Client: Here are a plant deoxynucleoside kinase domain-containing protein and an 87-residue minibinder designed against it. How does the binder sit?

Target: MVEFLQSSVGIIHKNHAESITLFIKESVDEEVKDTDTSKPCRRKRLTFCVEGNISVGKSTFLQRIANETIELRDLVEIVPEPVAKWQDIGPDHFNILDAFYAEPQRYAYTFQNYVFVTRVMQERESSSGIKPLRLMERSVFSDRMVFVRAVHEAKWMNEMEISIYDSWFDPVVSSLPGLVPDGFIYLRASPDTCHKRMMVRKRSEEGGVSLDYLQGLHEKHESWLLPSKGQGSGLLSVSQLPIHMEGSLHPEIRDQVFFLEGDHMHSSIQKVPALILDCENDIDFNKDIEAKRQH

Starting binder: GEEERERFVKRLRDLAAFLAFFVLNSDDDEDDKLAQARVIVKMLIFLAKNDPDKEEVLSTHNFSKERLERFEKFAEEQKKIIELLRQ

In silico complex, binder last:
């Protein structure tokens, strides 16, 4: 282990490599103790919801975690967005995702309710998992705070439809505490970048997604997950961490972590922290395509 | 490419720091905290394997004292988590 840390990782100081080796060894020994099946309680695990605009790279980020770190496979459960269920409804294999983008006023309410149902089902189906970290691609809260809000502002859902949606949303979230994540991870990129990535992706349903729609979704993510000085946003700066927590938040991420607050925020996610990850530069893949064209 | 890998490594480091925040502030029982701390340790092992120093970047990179100090501080914080869990 020490030789590996020095030769393969480049940890030059032997005493640092030895300290890391001891920490890893002790953690492995504790893992053996955790296999005791006589415990009466279910194991508490951490759940983070990975949020971001259409085509920001959520699936790519999650796949890299799953595929590039074999050591994490037994410890991290990845729960992808249930897009396949939206593409195949009933005996006629109806694609409500395609229908929504083709006729948003006709399908917005039905689509948003089905997204909510399938998201709840997927959380429940994964709730019996024992892996200590669960990473979920989006949440019921992004459905409500971003997508329902966006379709309402577009007048594709009215006040009566919002009221009906919330009459389900509120009691379901109150009854199923597993729907409330421990934290959010916001993958952040400009709408222009997301639009370019979407065009490279060529998912057929997304052919109806305009830059204006992506801009609206971006604004909803920003007002939800980032601090704002606007009266209606309700976000507060994370610089006011409780004193007992200040030492536990690593300095490297203090300017990337915000605590959700505000009257518009659902009560169950008040004070939930959000980590902001910059994904703008992931367009290097697109630069390679443009360089070929310029030849 | 190399830049894309460096960004992923940085994001994984930020995620590990975020996860450590929860373990340090959790009222969960010690066995649950230990299981969560194992995720941090495995992320740390991956970060150790993928430090830009060990790869092709060794010939062109800026192995910085700052990066080393951040890694050492992060490892020390993980030690605090393990000691807390042993109470």
């Amino acid at each position: 282990m020490v030789e590996f840390l020095q030769s393969s990782v480049g940890i030059i100081h032997k005493n640092h490599a030895e300290s890391i080796t001891l920490f890893i060894k002790e953690s492995v020994d504790e893992e053996v103790k955790d296999t005791d099946t006589s415990k009466p309680c279910r194991r508490k695990r951490l759940t983070f919801c990975v949020e971001g605009n259409i085509s920001v790279g959520k699936s790519t980020f999650l796949q890299r975690i799953a595929n590039e770190t074999i050591e994490l496979r037994d410890l991290v459960e990845i729960v992808p967005e249930p897009v396949a269920k939206w593409q195949d409804i009933g005996p006629d294999h109806f694609n409500i995702l395609d229908a929504f983008y083709a006729e948003p006023q006709r399908y917005a309410y039905t689509f948003q309710n089905y997204v909510f149902v399938t998201r709840v089902m997927q959380e429940r189906e994964s709730s019996s998992g024992i892996k200590p970290l669960r990473l979920m691609e989006r949440s019921v809260f992004s459905d409500r705070m971003v997508f329902v809000r966006a379709v309402h502002e577009a007048k594709w859902m009215n006040e009566m439809e919002i009221s009906i949606y919330d009459s389900w949303f509120d009691p379901v979230v109150s009854s199923l505490p597993g729907l409330v994540p421990d934290g959010f991870i916001y993958l952040r990129a400009s709408p222009d970048t997301c639009h370019k990535r979407m065009m490279v992706r060529k998912r057929s349903e997304e052919g109806g997604v305009s830059l204006d729609y992506l801009q609206g979704l971006h604004e909803k993510h920003e007002s939800w997950l980032l601090p704002s000085k606007g009266q209606g946003s309700g976000l507060l700066s994370v610089s006011q961490l409780p004193i007992h927590m200040e030492g536990s938040l690593h300095p490297e991420i203090r300017d990337q972590v915000f605590f959700l607050e505000g009257d518009h925020m659902h009560s169950s996610i008040q004070k939930v922290p959000a980590l902001i990850l910059d994904c703008e530069n992931d367009i290097d893949f697109n630069k390679d395509i443009e360089a070929k064209r310029q030849h | 490419g190399e830049e894309e890998r460096e960004r992923f490594v940085k994001r994984l480091r930020d995620l590990a720091a975020f996860l450590a925040f929860f373990v340090l502030n959790s009222d969960d029982d010690e066995d649950d905290k230990l299981a969560q701390a194992r995720v941090i340790v495995k992320m740390l092992i991956f970060l150790a394997k993928n430090d830009p120093d060990k790869e092709e970047v060794l010939s062109t990179h800026n192995f910085s004292k700052e990066r080393l100090e951040r890694f050492e501080k992060f490892a020390e914080e993980q030690k605090k988590i393990i000691e807390l869990l042993r109470q």

Consultant: Every structure and outcome here is computed, and none has been checked by experiment. The binder's first helix lays Phe8, Leu15, Phe18, Phe21 and Phe22 along a largely hydrophobic target surface that includes Phe48, Phe61, Phe259 and Pro273. Its second helix meets target Glu71, Leu75 and Pro132. Each variant is compared with the parent, the best design so far.

Client: Is complex formation favoured by changing binder phenylalanine 18 to methionine and aspartate 32 to glutamate?

Consultant: It is predicted to be strongly disfavoured. In the first helix, Met18 keeps target Pro273 and Leu275 but loses Phe48, Ile253 and Val257. In the second, Glu32 gives up the hydrogen bond to target Lys44's backbone. A flexible chain probably fills the hydrophobic site less well than a ring, though either change could be responsible.

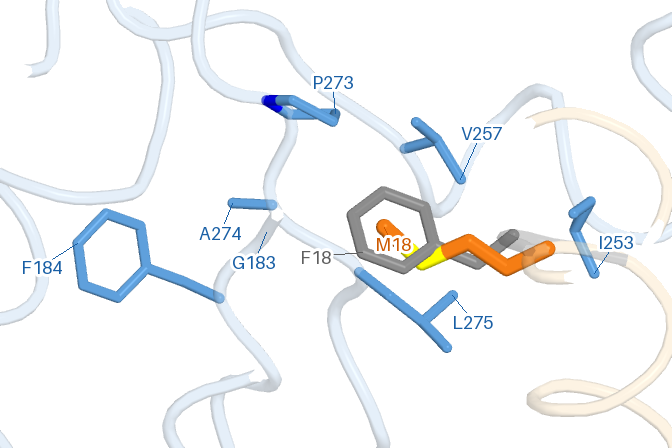
Phenylalanine 18 to methionine near target Ile253, Val257, Pro273 and Leu275, with the old side chain gray, the new orange and target residues blue. Only one of the repeated predictions is pictured each time, with dashes for its possible hydrogen bonds; some don't hold up in repeat predictions, and the text doesn't count them.

Client: Is arginine 7 to alanine with lysine 42 to arginine a downgrade?

Consultant: No, a predicted upgrade, and it becomes the parent. Ala7 drops a hydrogen bond to target Asn281 and a salt bridge to Asp282. Arg42, in the second helix, still rests on target Glu71 and Leu75, adding a hydrogen bond to Glu71's backbone and a salt bridge to Asp74. Arginine's broad charged tip suits that acidic patch, but the pose also shifts, and neither change can claim the gain alone.

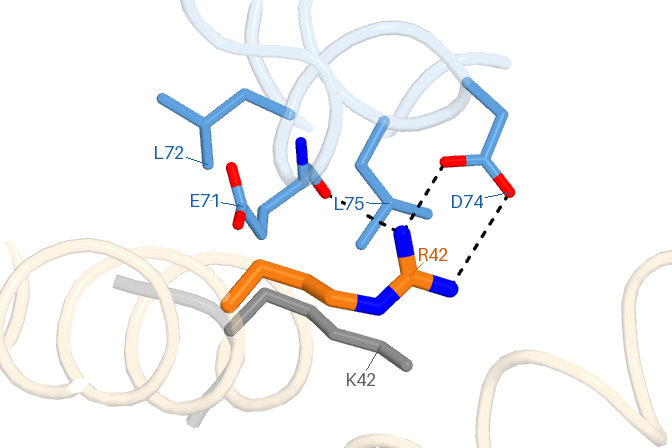
Lysine 42 to arginine beside target Glu71, Leu72, Asp74 and Leu75.

Client: Should glutamine 78 to glutamate and arginine 86 to serine go into affinity maturation?

Consultant: They are optional; predicted binding seems unaffected, and the parent stays. Gln78, in the fourth helix, only grazes target Val28, and Glu78 holds no lasting contact. Neither residue at position 86 engages the target, so there is probably little to lose.

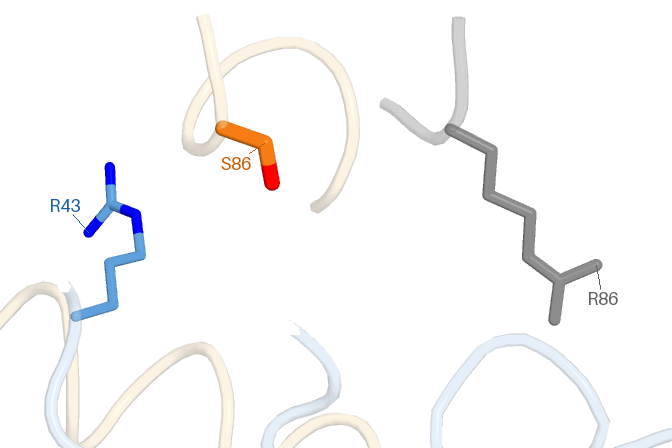
Arginine 86 to serine near target Arg43, with the old binder overlaid on the new pose.

Client: Do leucine 19 to valine and arginine 42 to alanine favour the complex or disfavour it?

Consultant: Neither, in the prediction, so the parent is kept. The shorter Val19 retains target Phe48 but loses Leu46. Ala42 keeps only a touch on target Glu71, without the hydrogen bond or salt bridge. Arg42's polar contacts therefore look dispensable, which cautions against crediting them for the earlier gain.

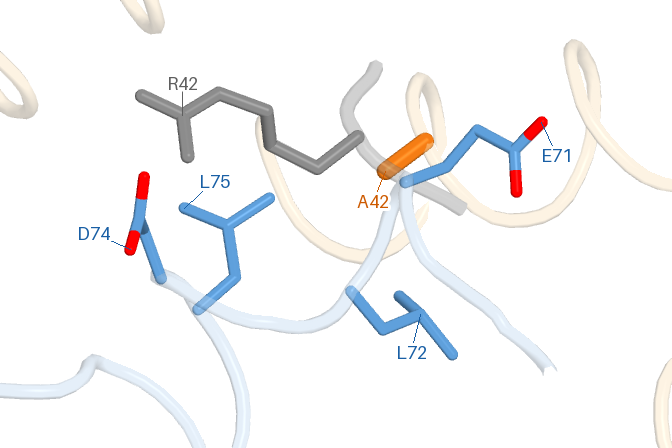
Arginine 42 to alanine beside target Glu71, Asp74 and Leu75.

Client: Would phenylalanine 8 to lysine with phenylalanine 21 to glutamate be a step down?

Consultant: Yes, a large predicted one. In the parent, Phe8 lies against target Phe61, Arg64 and Ile65, and Phe21 against Met245, Ser248, Leu249 and Phe259. The variant cannot be placed reliably, so its contacts are unknown. Putting charges into two mostly greasy sites is the likely cause.

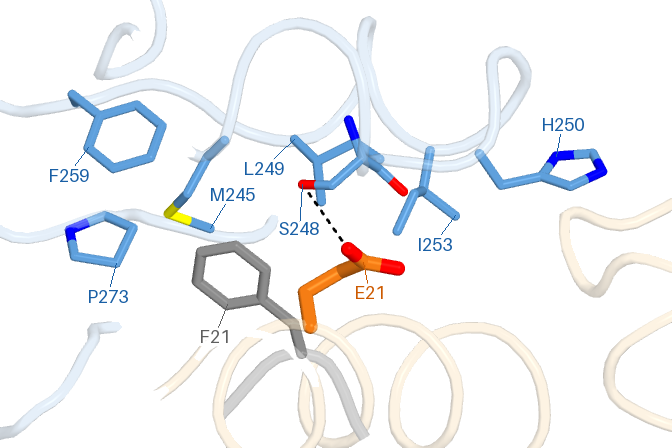
Phenylalanine 21 to glutamate near target Met245, Ser248, Leu249 and Phe259.

Client: Should we take forward phenylalanine 8 to serine and phenylalanine 21 to valine?

Consultant: No; they seem to undermine predicted binding severely. Ser8 merely brushes target Arg64, and Val21 no longer reaches Phe259. Binder Leu15, Leu19 and Leu24 also lose contacts as the pose moves. Both replacements are uncharged, suggesting that bulk matters at one or both sites.

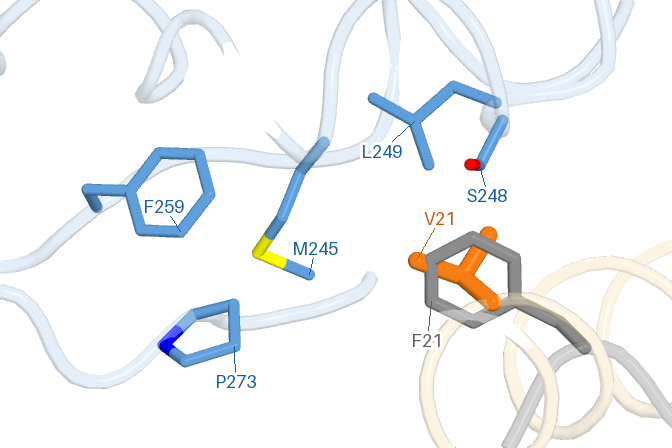
Phenylalanine 21 to valine near target Met245, Leu249 and Phe259.

Client: How is complex formation affected by arginine 38 to glutamine and isoleucine 81 to valine?

Consultant: It is predicted to be unaffected, and the parent stands. Gln38, in the second helix, leans on target Leu75 as arginine does, so that contact apparently needs no charge. Position 81 stays clear of the target either way.

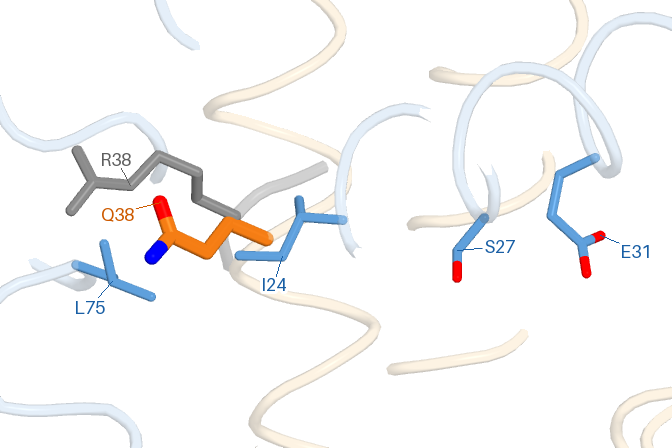
Arginine 38 to glutamine near target Ile24, Ser27, Glu31 and Leu75.

Client: Should arginine 11 to lysine with aspartate 28 to leucine count as a downgrade?

Consultant: No, it is a predicted upgrade and the new parent. Lys11 keeps target Phe61, Leu277 and the Asp282 salt bridge, while losing Cys279 and a hydrogen bond to Asp278's backbone. Leu28, in the loop after the first helix, trades a salt bridge with target Lys44 for packing against Lys44 and Leu46. Binder Gln36 also moves its hydrogen bond from target Lys44 to Pro132. Leucine may suit the hydrophobic edge at Leu46, though its effect is not isolated.

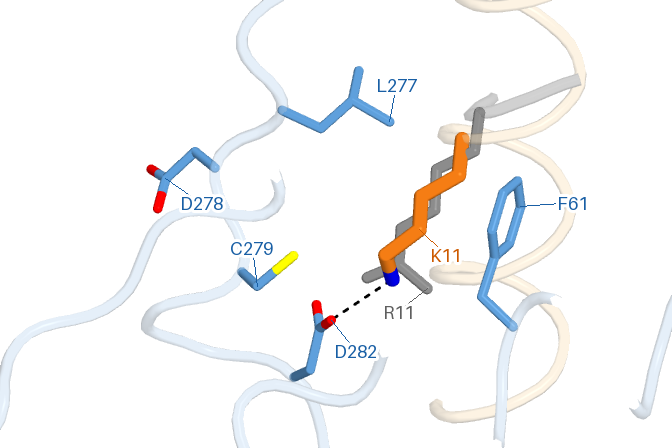
Arginine 11 to lysine among target Phe61, Leu277, Asp278, Cys279 and Asp282.

Client: Do phenylalanine 22 to methionine and aspartate 31 to glutamate belong in a maturation round?

Consultant: They are optional, with predicted binding about level, so neither is adopted. Met22 loses target Leu46 but keeps Phe48, Asp182 and Pro273. Glu31 pairs with target Arg43 where aspartate pairs with Lys39, plausibly an even exchange.

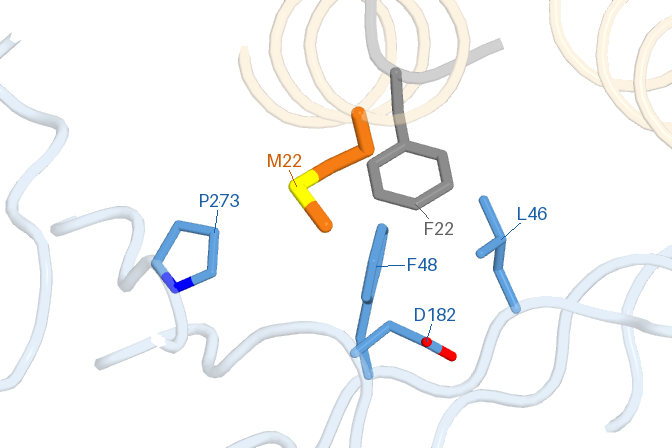
Phenylalanine 22 to methionine among target Leu46, Phe48, Asp182 and Pro273.

Client: Is the complex favoured by aspartate 14 to alanine, also with phenylalanine 22 to methionine?

Consultant: The prediction is neutral, leaving the parent in place. Ala14 loses a hydrogen bond to target Gln256 and most of its packing, but also removes a negative charge near Glu252. Those effects may cancel. Met22 keeps the same partners as before.

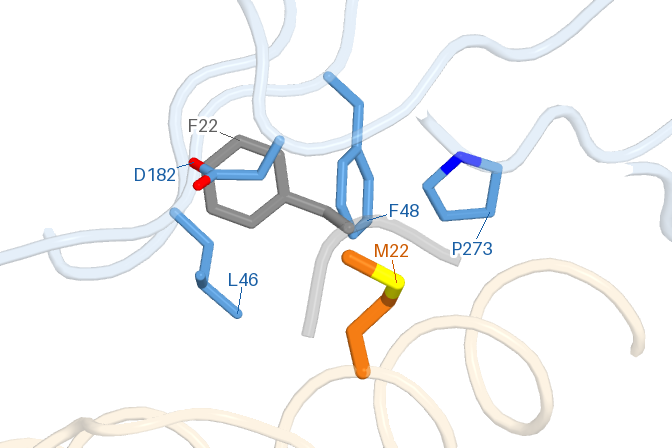
Phenylalanine 22 to methionine near target Leu46, Phe48 and Pro273, with the old binder overlaid on the new pose.

Client: Is phenylalanine 22 to methionine with glutamate 56 to alanine a downgrade?

Consultant: No, essentially a lateral move in the prediction, and the parent remains. Position 56, in the third helix, is off the interface, making this the cleanest view of Met22. It again loses target Leu46, while binder Phe18 gains Ile185 and Leu19 gains Leu133. The site apparently accepts a large hydrophobic side chain without a ring.

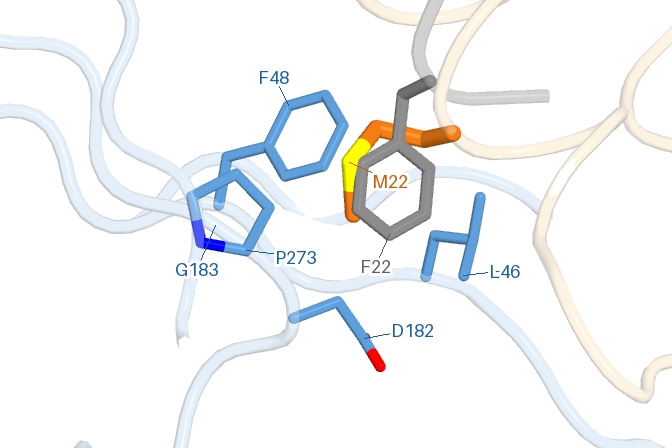
Phenylalanine 22 to methionine beside target Leu46, Phe48, Asp182, Gly183 and Pro273.

Client: Should lysine 33 to asparagine and arginine 67 to lysine be carried into maturation?

Consultant: No; they seem to weaken predicted binding. Asn33, in the second helix, loses lysine's contact with target Phe23. Lys67, in the fourth, loses arginine's packing and hydrogen bond at target Ser7. Asparagine may be too short to reach the ring, but the pairing leaves the cause uncertain.

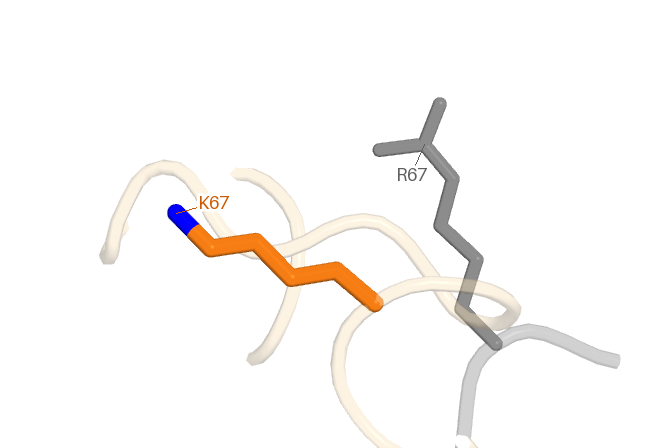
Arginine 67 to lysine, with the old binder overlaid on the new pose and no target residue near enough to draw.

Client: Do glutamate 4 to aspartate and phenylalanine 8 to tyrosine help or hinder complex formation?

Consultant: Neither, by the prediction, so the parent holds. Tyr8 preserves the ring's packing on target Phe61, Arg64 and Ile65, adding hydrogen bonds to Thr69 and Ile65's backbone. Asp4 swaps a salt bridge with target Arg64 for a backbone hydrogen bond and sits near the like-charged Asp284 and Asp288, which may offset any gain.

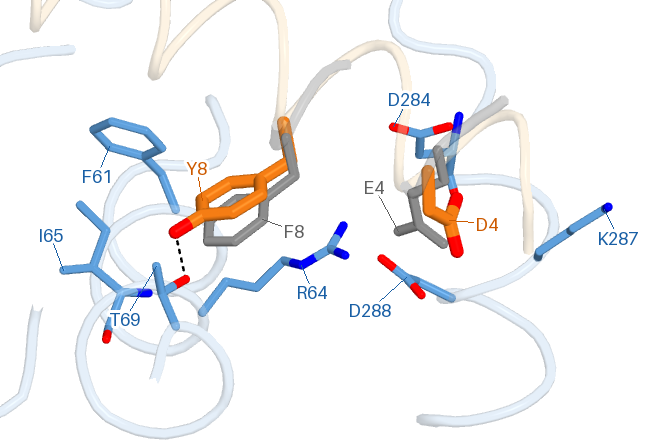
Phenylalanine 8 to tyrosine and glutamate 4 to aspartate near target Phe61, Arg64, Ile65, Thr69 and Asp284.

Client: Does arginine 67 to leucine with glutamine 78 to glutamate fall below the parent?

Consultant: No, it is predicted to be about equal and is not adopted. Leu67 lets go of target Ser7, and Glu78 only skims Glu26. Losing Ser7 is tolerated here, which points tentatively to position 33 in the earlier setback.

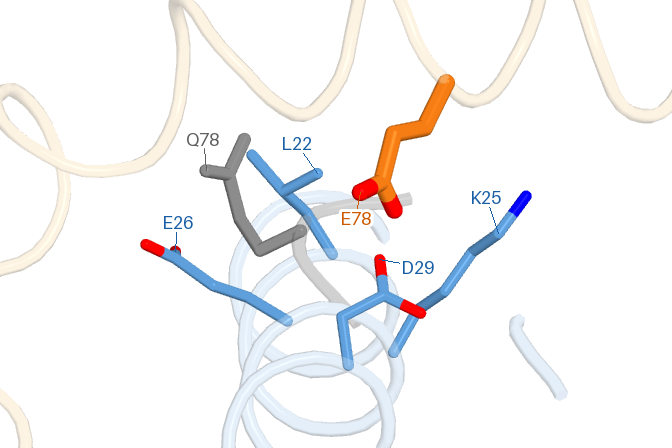
Glutamine 78 to glutamate near target Leu22, Lys25, Glu26 and Asp29, with the old binder overlaid on the new pose.

Client: Should arginine 5 to glutamine and phenylalanine 71 to tyrosine go into affinity maturation?

Consultant: They are optional; predicted binding seems unchanged, and the parent stays. Gln5 forms a hydrogen bond to target Arg64, which arginine scarcely meets. Tyr71, in the fourth helix, loses contact with target Phe4 and Val9, while binder Asp29 and Asp31 gain salt bridges to Arg43. The gains and losses may balance.

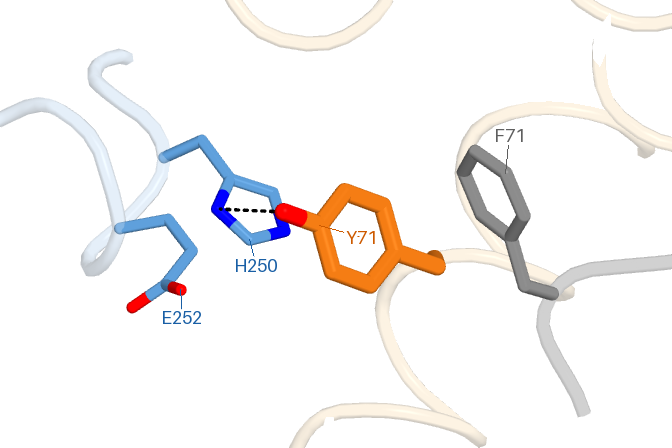
Phenylalanine 71 to tyrosine near target His250 and Glu252, with the old binder overlaid on the new pose.

Client: Which design comes out best overall?

Consultant: The one carrying arginine 7 to alanine, arginine 11 to lysine, aspartate 28 to leucine and lysine 42 to arginine. It is predicted to improve on the start, with a confidently modelled interface.

Its sequence is: GEEEREAFVKKLRDLAAFLAFFVLNSDLDEDDKLAQARVIVRMLIFLAKNDPDKEEVLSTHNFSKERLERFEKFAEEQKKIIELLRQ

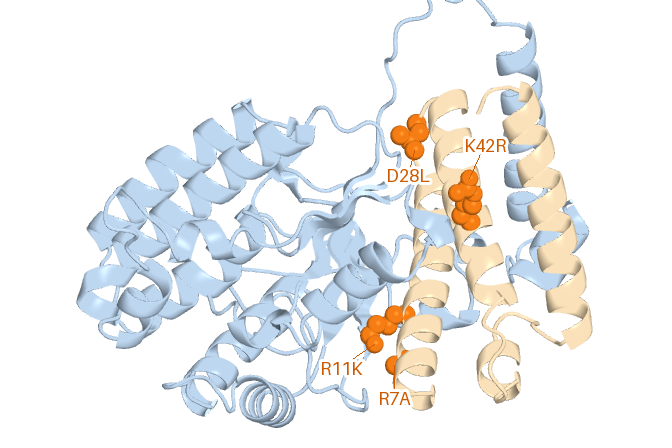
The whole final complex, with the target pale blue, the binder pale orange and side chains that differ from the start as orange spheres.

Client: So what does this target want from a binder?

Consultant: The predictions favour a first helix with large hydrophobic side chains: phenylalanine or tyrosine at 8 against target Phe61 and Ile65, phenylalanine at 18 by Phe48 and Val257, and phenylalanine at 21 reaching Phe259. Position 22 takes phenylalanine or methionine. Around that core they favour Ala7 with Arg42, and Lys11 with Leu28, each supported only as a pair. Positions 38, 56, 78, 81 and 86 appear tolerant, and extra polar contacts do not reliably help. They argue against small or charged residues at 8 and 21 together, Met18 with Glu32, and Asn33 with Lys67.